An asparagine on a helix of TonB, the energy transducer of Campylobacter insulaenigrae, lay at the heart of this site, where both contacting helices of an 85-residue minibinder met it. Every structure and every effect on binding described here was predicted by computation, not measured.

Target sequence: NNSTISSTTINNNDFLKEIKLAIDNTLVYPRQAQKMRMSGEVLVEFTWTNQQILKNIKIITPSKYKLLNESALQTIHLASKYFPKYDQTFNIRIPIIYKIN

Starting binder: DFMLEFMSARLEYFDPLKAKIRASLEAGEVDEDEKLDLREARRKLRIMLEYLNSLKDPSEEKKELKRQFKEAYREYDELIEEVAA

That asparagine was Asn25. Beside it the target offered a largely nonpolar patch of Leu21, Ala22 and Tyr82, and farther along lay the positive charges of Arg31 and Lys35. Each trial made one mutation in the current lead, the best design so far, which at first was the starting binder.

The first trial, Phe6Leu, altered a ring on the binder's first helix that rested against the target's Leu21, Ala22, Asn25 and Tyr82. With leucine installed, the design was predicted to be an inferior binder. Leu6 kept only Tyr82, probably because it was too small to span the patch.

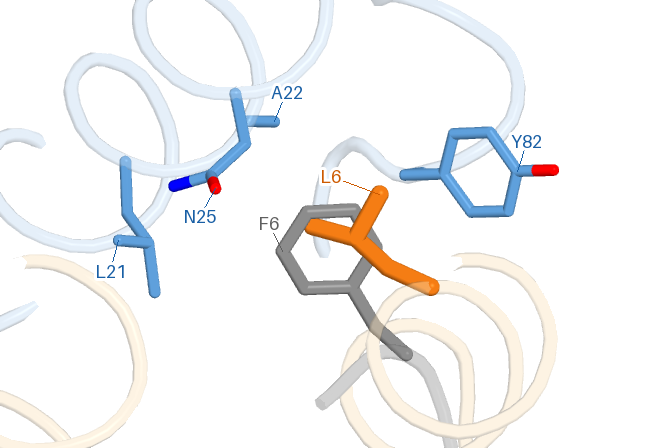
Phe6Leu beside the target's Leu21, Ala22, Asn25 and Tyr82, with the old side chain gray, the new one orange and target residues blue. The close-ups each come from a single predicted structure, whose polar contacts are dashed; the description keeps to bonds found in a majority of the models.

Tyr51Leu replaced a ring on the second helix that lay against the target's Leu21. Carrying it, the binder formed a modelled interaction far weaker than that of the current lead. No reliable binding arrangement emerged, which suggested that nonpolar character alone was insufficient and that the ring's reach or breadth mattered.

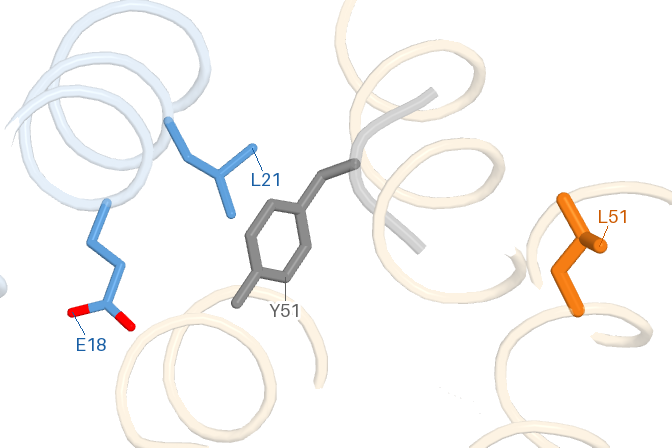
Tyr51Leu, laid onto the earlier design's pose, near the target's Glu18 and Leu21.

Leu36Phe enlarged a second-helix side chain that leaned on the target's Arg31 and Lys35. The predicted effect was a large improvement. Phe36 settled against the target's Tyr29, Gln34 and Asn101, while the binder's Asp33 gained a hydrogen bond to Gln34 and its Arg39 one to the backbone of Asn101. The ring apparently reached surface that leucine could not, including an aromatic partner. This design became the current lead.

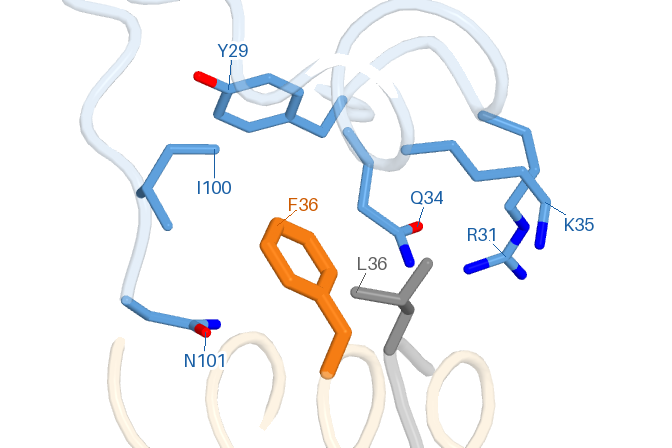
Leu36Phe among the target's Tyr29, Arg31, Gln34, Lys35, Ile100 and Asn101.

Next door, Asp37Gln neutralized a binder residue that formed a salt bridge with the target's Arg31. Predicted binding dropped sharply. The complex could no longer be modelled with confidence. An amide can hydrogen-bond to arginine but cannot balance its charge, so the lost ion pair was the likely cause, though the added length may have contributed.

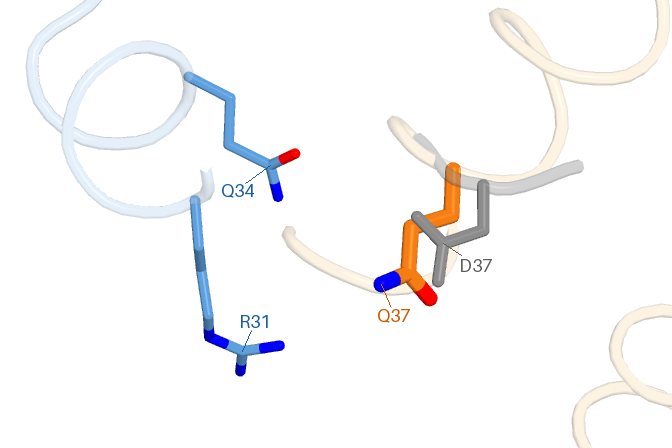
Asp37Gln near the target's Arg31 and Gln34.

Glu40Gln removed the charge from a binder side chain that, in the current lead, hydrogen-bonded to the target's Asn101. The computed result was an inferior binder. Gln40 only grazed Tyr29, Lys99 and Ile100. At a distance, the binder's Phe2 left the target's Tyr82, Phe83 and Pro84, and its Glu5 engaged Asn25 and Tyr82. A carboxylate may have been the better partner for Asn101, but the wider shift blurred the cause.

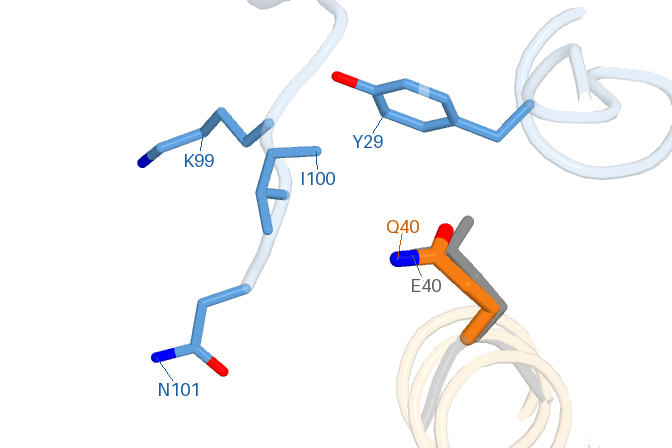
Glu40Gln near the target's Tyr29, Lys99, Ile100 and Asn101.

Glu40Tyr put a ring in place of the same hydrogen-bonding glutamate. The modelled interaction was weaker than that of the current lead. Tyr40 lay against the target's Tyr29, but the bond to Asn101 was gone and the binder's Phe2 again lost its contacts. Both replacements were consistent with a preference for an acid here, which extra packing did not offset.

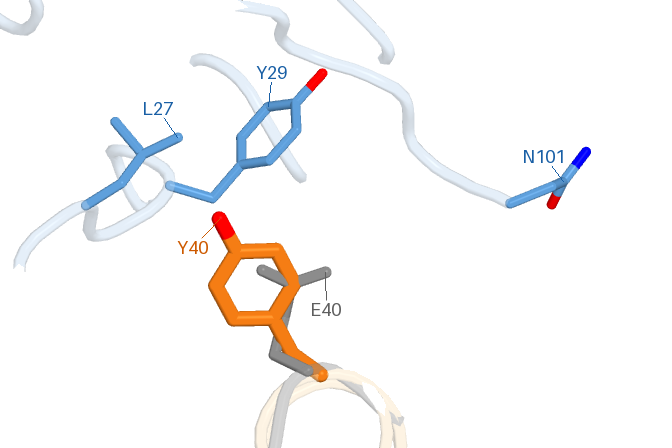
Glu40Tyr near the target's Leu27, Tyr29 and Asn101.

Met48Val shortened a second-helix side chain that covered the target's Leu21 and Asn25. The prediction was a large impairment. Val48 scarcely reached either residue, and the binder's Phe2 came away from the target once more. Lost reach may have contributed, but it could not be separated from that distant change.

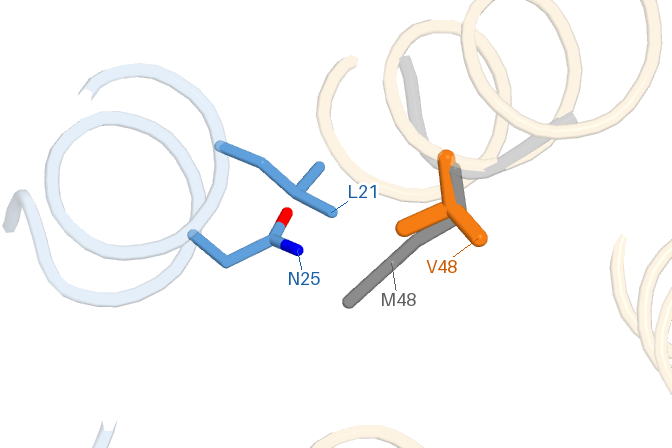
Met48Val opposite the target's Leu21 and Asn25.

Phe2Lys changed the ring near the binder's amino terminus that sat on the target's Tyr82, Phe83 and Pro84. Predicted binding rose. Lys2 hydrogen-bonded to the backbone of the target's Lys81, and the binder's Arg10 and Lys44 gained hydrogen bonds with Asn25. A flexible, positive side chain plausibly suited this spot, where a target helix ended and could offer free carbonyl oxygens. The mutation joined Leu36Phe in the current lead.

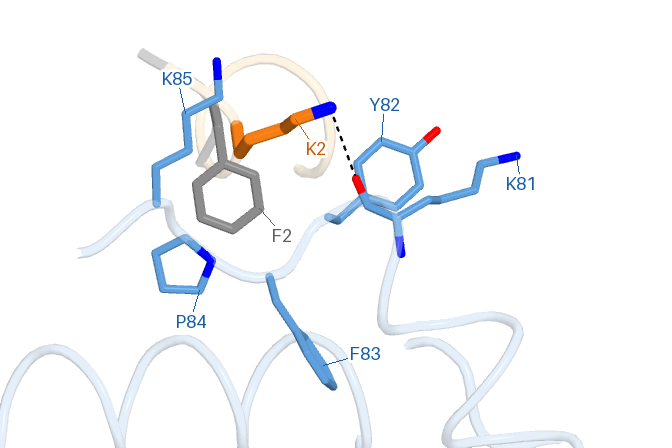
Phe2Lys beside the target's Lys81, Tyr82, Phe83, Pro84 and Lys85.

Ile47Lys altered a binder residue that only brushed the target's Leu21 and Asp24. With lysine installed, the design was expected to be a superior binder. Lys47 made equally little contact, but the binder's Arg43 now formed a salt bridge with Asp24, while its Met3 left Leu21. The benefit seemed indirect, perhaps arising from more positive charge near the aspartate. The mutation was carried forward into the current lead.

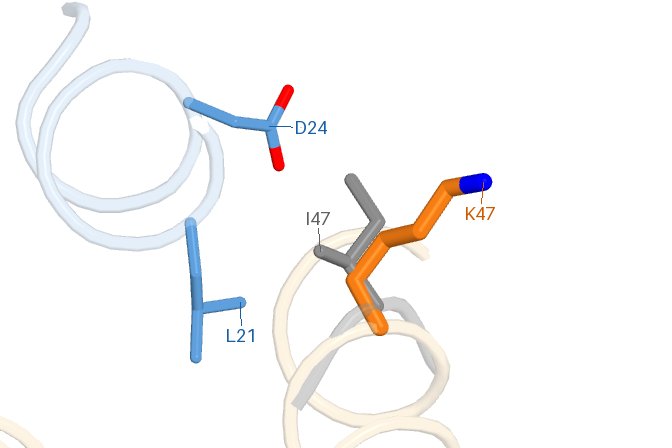
Ile47Lys near the target's Leu21 and Asp24.

Tyr13Glu changed a first-helix residue that had no lasting contact with the target. The computed interaction was weaker than that of the current lead. Glu13 made no lasting contact either, yet the binder's Arg10 stopped packing against Asn25 and its Arg43 lost the bridge to Asp24. The new acid may have drawn these arginines away, or the tyrosine may have helped to position them.

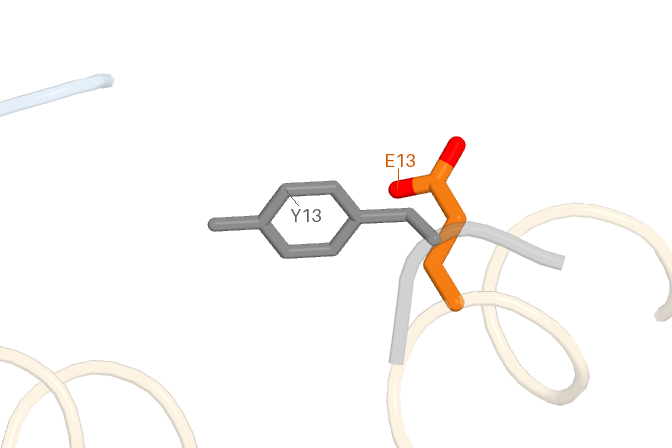
Tyr13Glu, with no target residue close enough to be drawn.

Arg10Leu replaced the binder arginine that lay along the target's Asn25 and hydrogen-bonded to both its side chain and its backbone. A large impairment was predicted. Leu10 still touched Asn25, but its hydrocarbon side chain could form no hydrogen bonds, and the binder's Phe6 slipped off Leu21. The asparagine apparently needed a polar partner as well as cover.

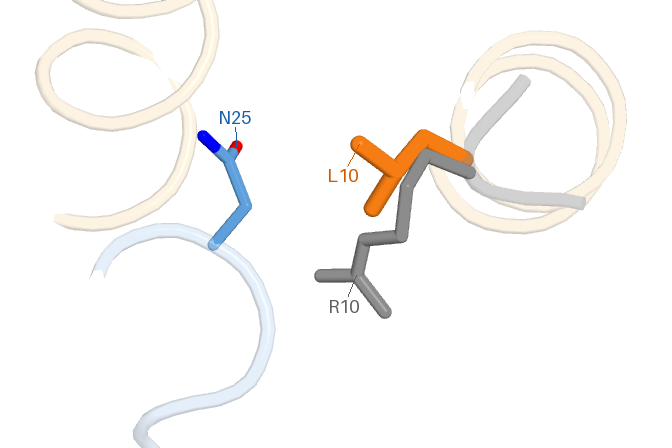
Arg10Leu beside the target's Asn25.

Leu4Val trimmed a first-helix residue with no consistent hold on the target. Predicted binding stayed about level, and the current lead was retained. Val4 also stayed clear of the target, which probably explained the tolerance.

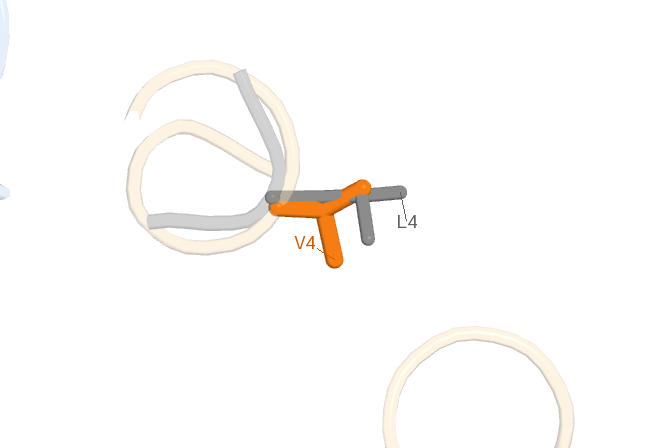
Leu4Val, with no target residue near enough to be shown.

Met48Val was then tried on a lead that now carried Lys2 and Lys47, with the methionine still lying against the target's Leu21 and Asn25. The design was modelled as a roughly equivalent binder and was not adopted. Valine again scarcely reached those residues, but this time no other contacts changed. Its cost evidently depended on the rest of the binder, and the lysines may have made the interface less reliant on methionine.

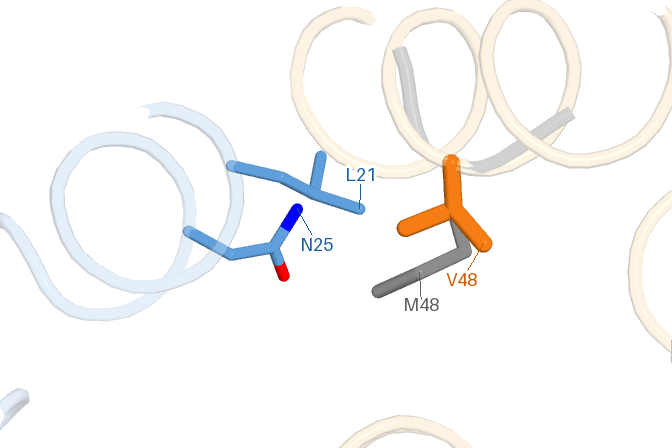
Met48Val in the later lead, opposite the target's Leu21 and Asn25.

Phe6Trp enlarged the binder ring that spanned the target's Leu21, Ala22, Asn25 and Tyr82. The predicted interaction was weaker than that of the current lead. Trp6 touched the same residues, so the contacts did not explain the loss. With leucine also disfavored, the patch seemed best matched to the size and shape of phenylalanine.

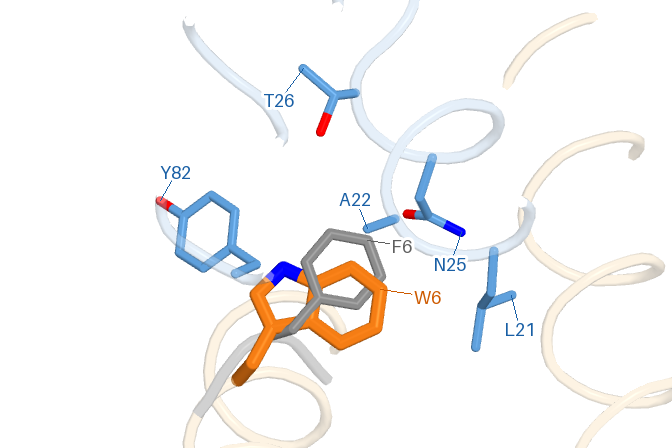
Phe6Trp against the target's Leu21, Ala22, Asn25, Thr26 and Tyr82.

Arg39Asn shortened a binder side chain that by now only skimmed the target's Asn101. The prediction was essentially a wash, and the current lead stood. Asn39 had no persistent contact, suggesting that the arginine's light touch had added little.

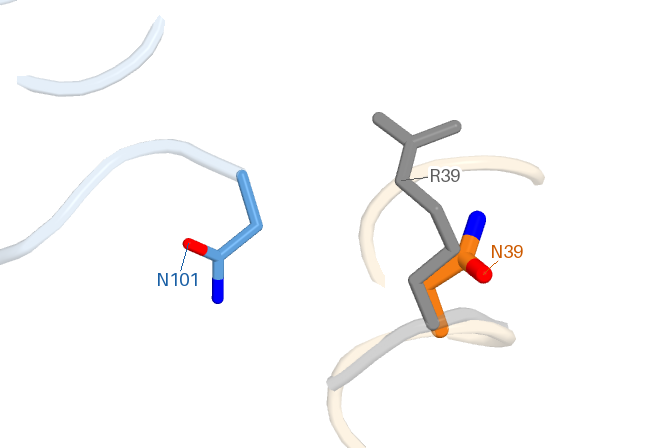
Arg39Asn near the target's Asn101.

Met48Phe put a ring in place of the binder methionine covering the target's Leu21 and Asn25. Computed binding dropped steeply. Phe48 touched both residues, and the binder's Met3 even regained Leu21, so lost contacts were not the explanation. A rigid ring may have crowded a space that accepted flexible methionine and, in this lead, the smaller valine.

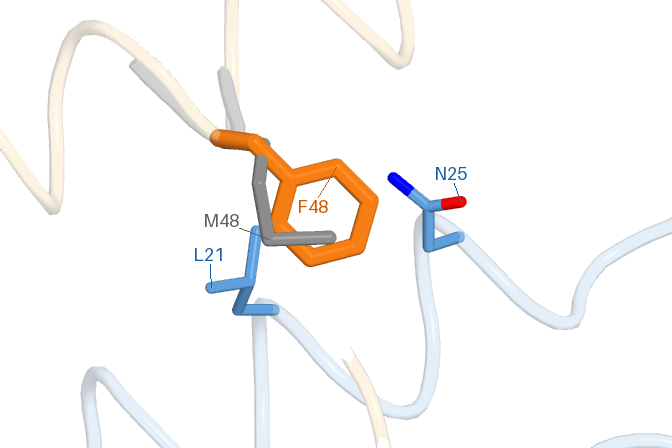
Met48Phe against the target's Leu21 and Asn25.

Arg39Thr gave the binder a small, branched residue where arginine had made glancing contact with the target's Asn101. The design was predicted to be a roughly equivalent binder, and the current lead was kept. Like asparagine, threonine made no regular contact, again implying that this position contributed little.

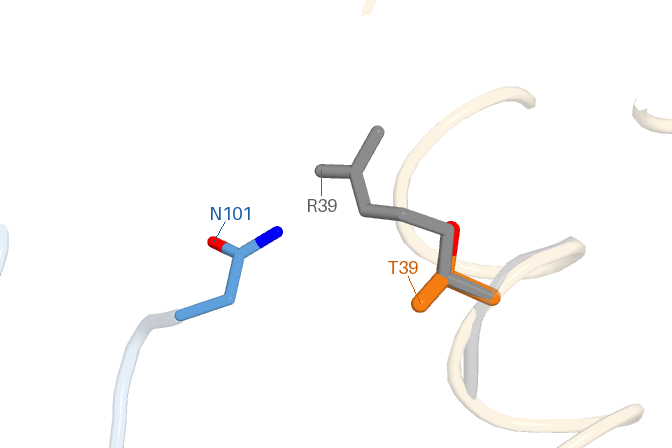
Arg39Thr near the target's Asn101.

The best design overall carried Phe2Lys, Leu36Phe and Ile47Lys. It had a confidently modelled interface and was predicted to bind far better than the starting binder.

Final binder: DKMLEFMSARLEYFDPLKAKIRASLEAGEVDEDEKFDLREARRKLRKMLEYLNSLKDPSEEKKELKRQFKEAYREYDELIEEVAA

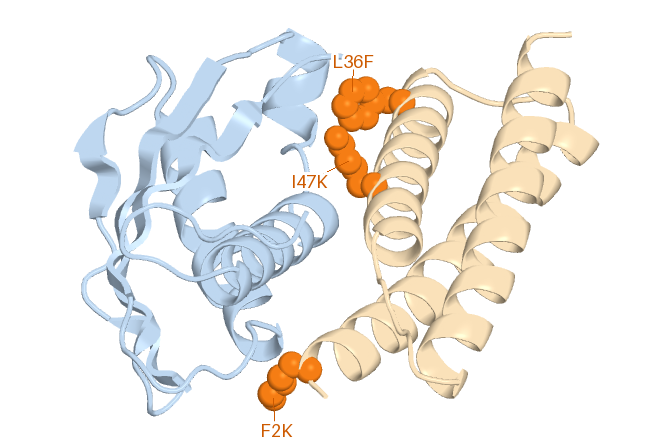
The final complex, with the target pale blue, the binder pale orange and the side chains that differ from the start as orange spheres.

Around the target's Leu21 and Asn25, the predictions favored fitted packing joined to hydrogen bonds. The binder did best with phenylalanine at position 6, tyrosine at 51 to lie along Lys17, Glu18 and Leu21, and arginine at 10 to bond with Asn25. Methionine was the safest choice at 48, where valine was tolerated in only one background.

Farther along, they favored an aromatic ring at binder position 36 against the target's Tyr29, Gln34 and Ile100, aspartate at 37 to pair with Arg31, and glutamate at 40. At the margins, lysine was preferred to the original nonpolar residues, at position 2 by the backbone of the target's Lys81 and at 47 near its Asp24.

The changes to avoid, by these predictions, were leucine at binder positions 6, 10 or 51, bulkier rings at 6 or 48, loss of the acids at 37 or 40, and glutamate at 13, even though that position made no lasting contact with the target. Positions 4 and 39 accepted the substitutions tried with little predicted effect.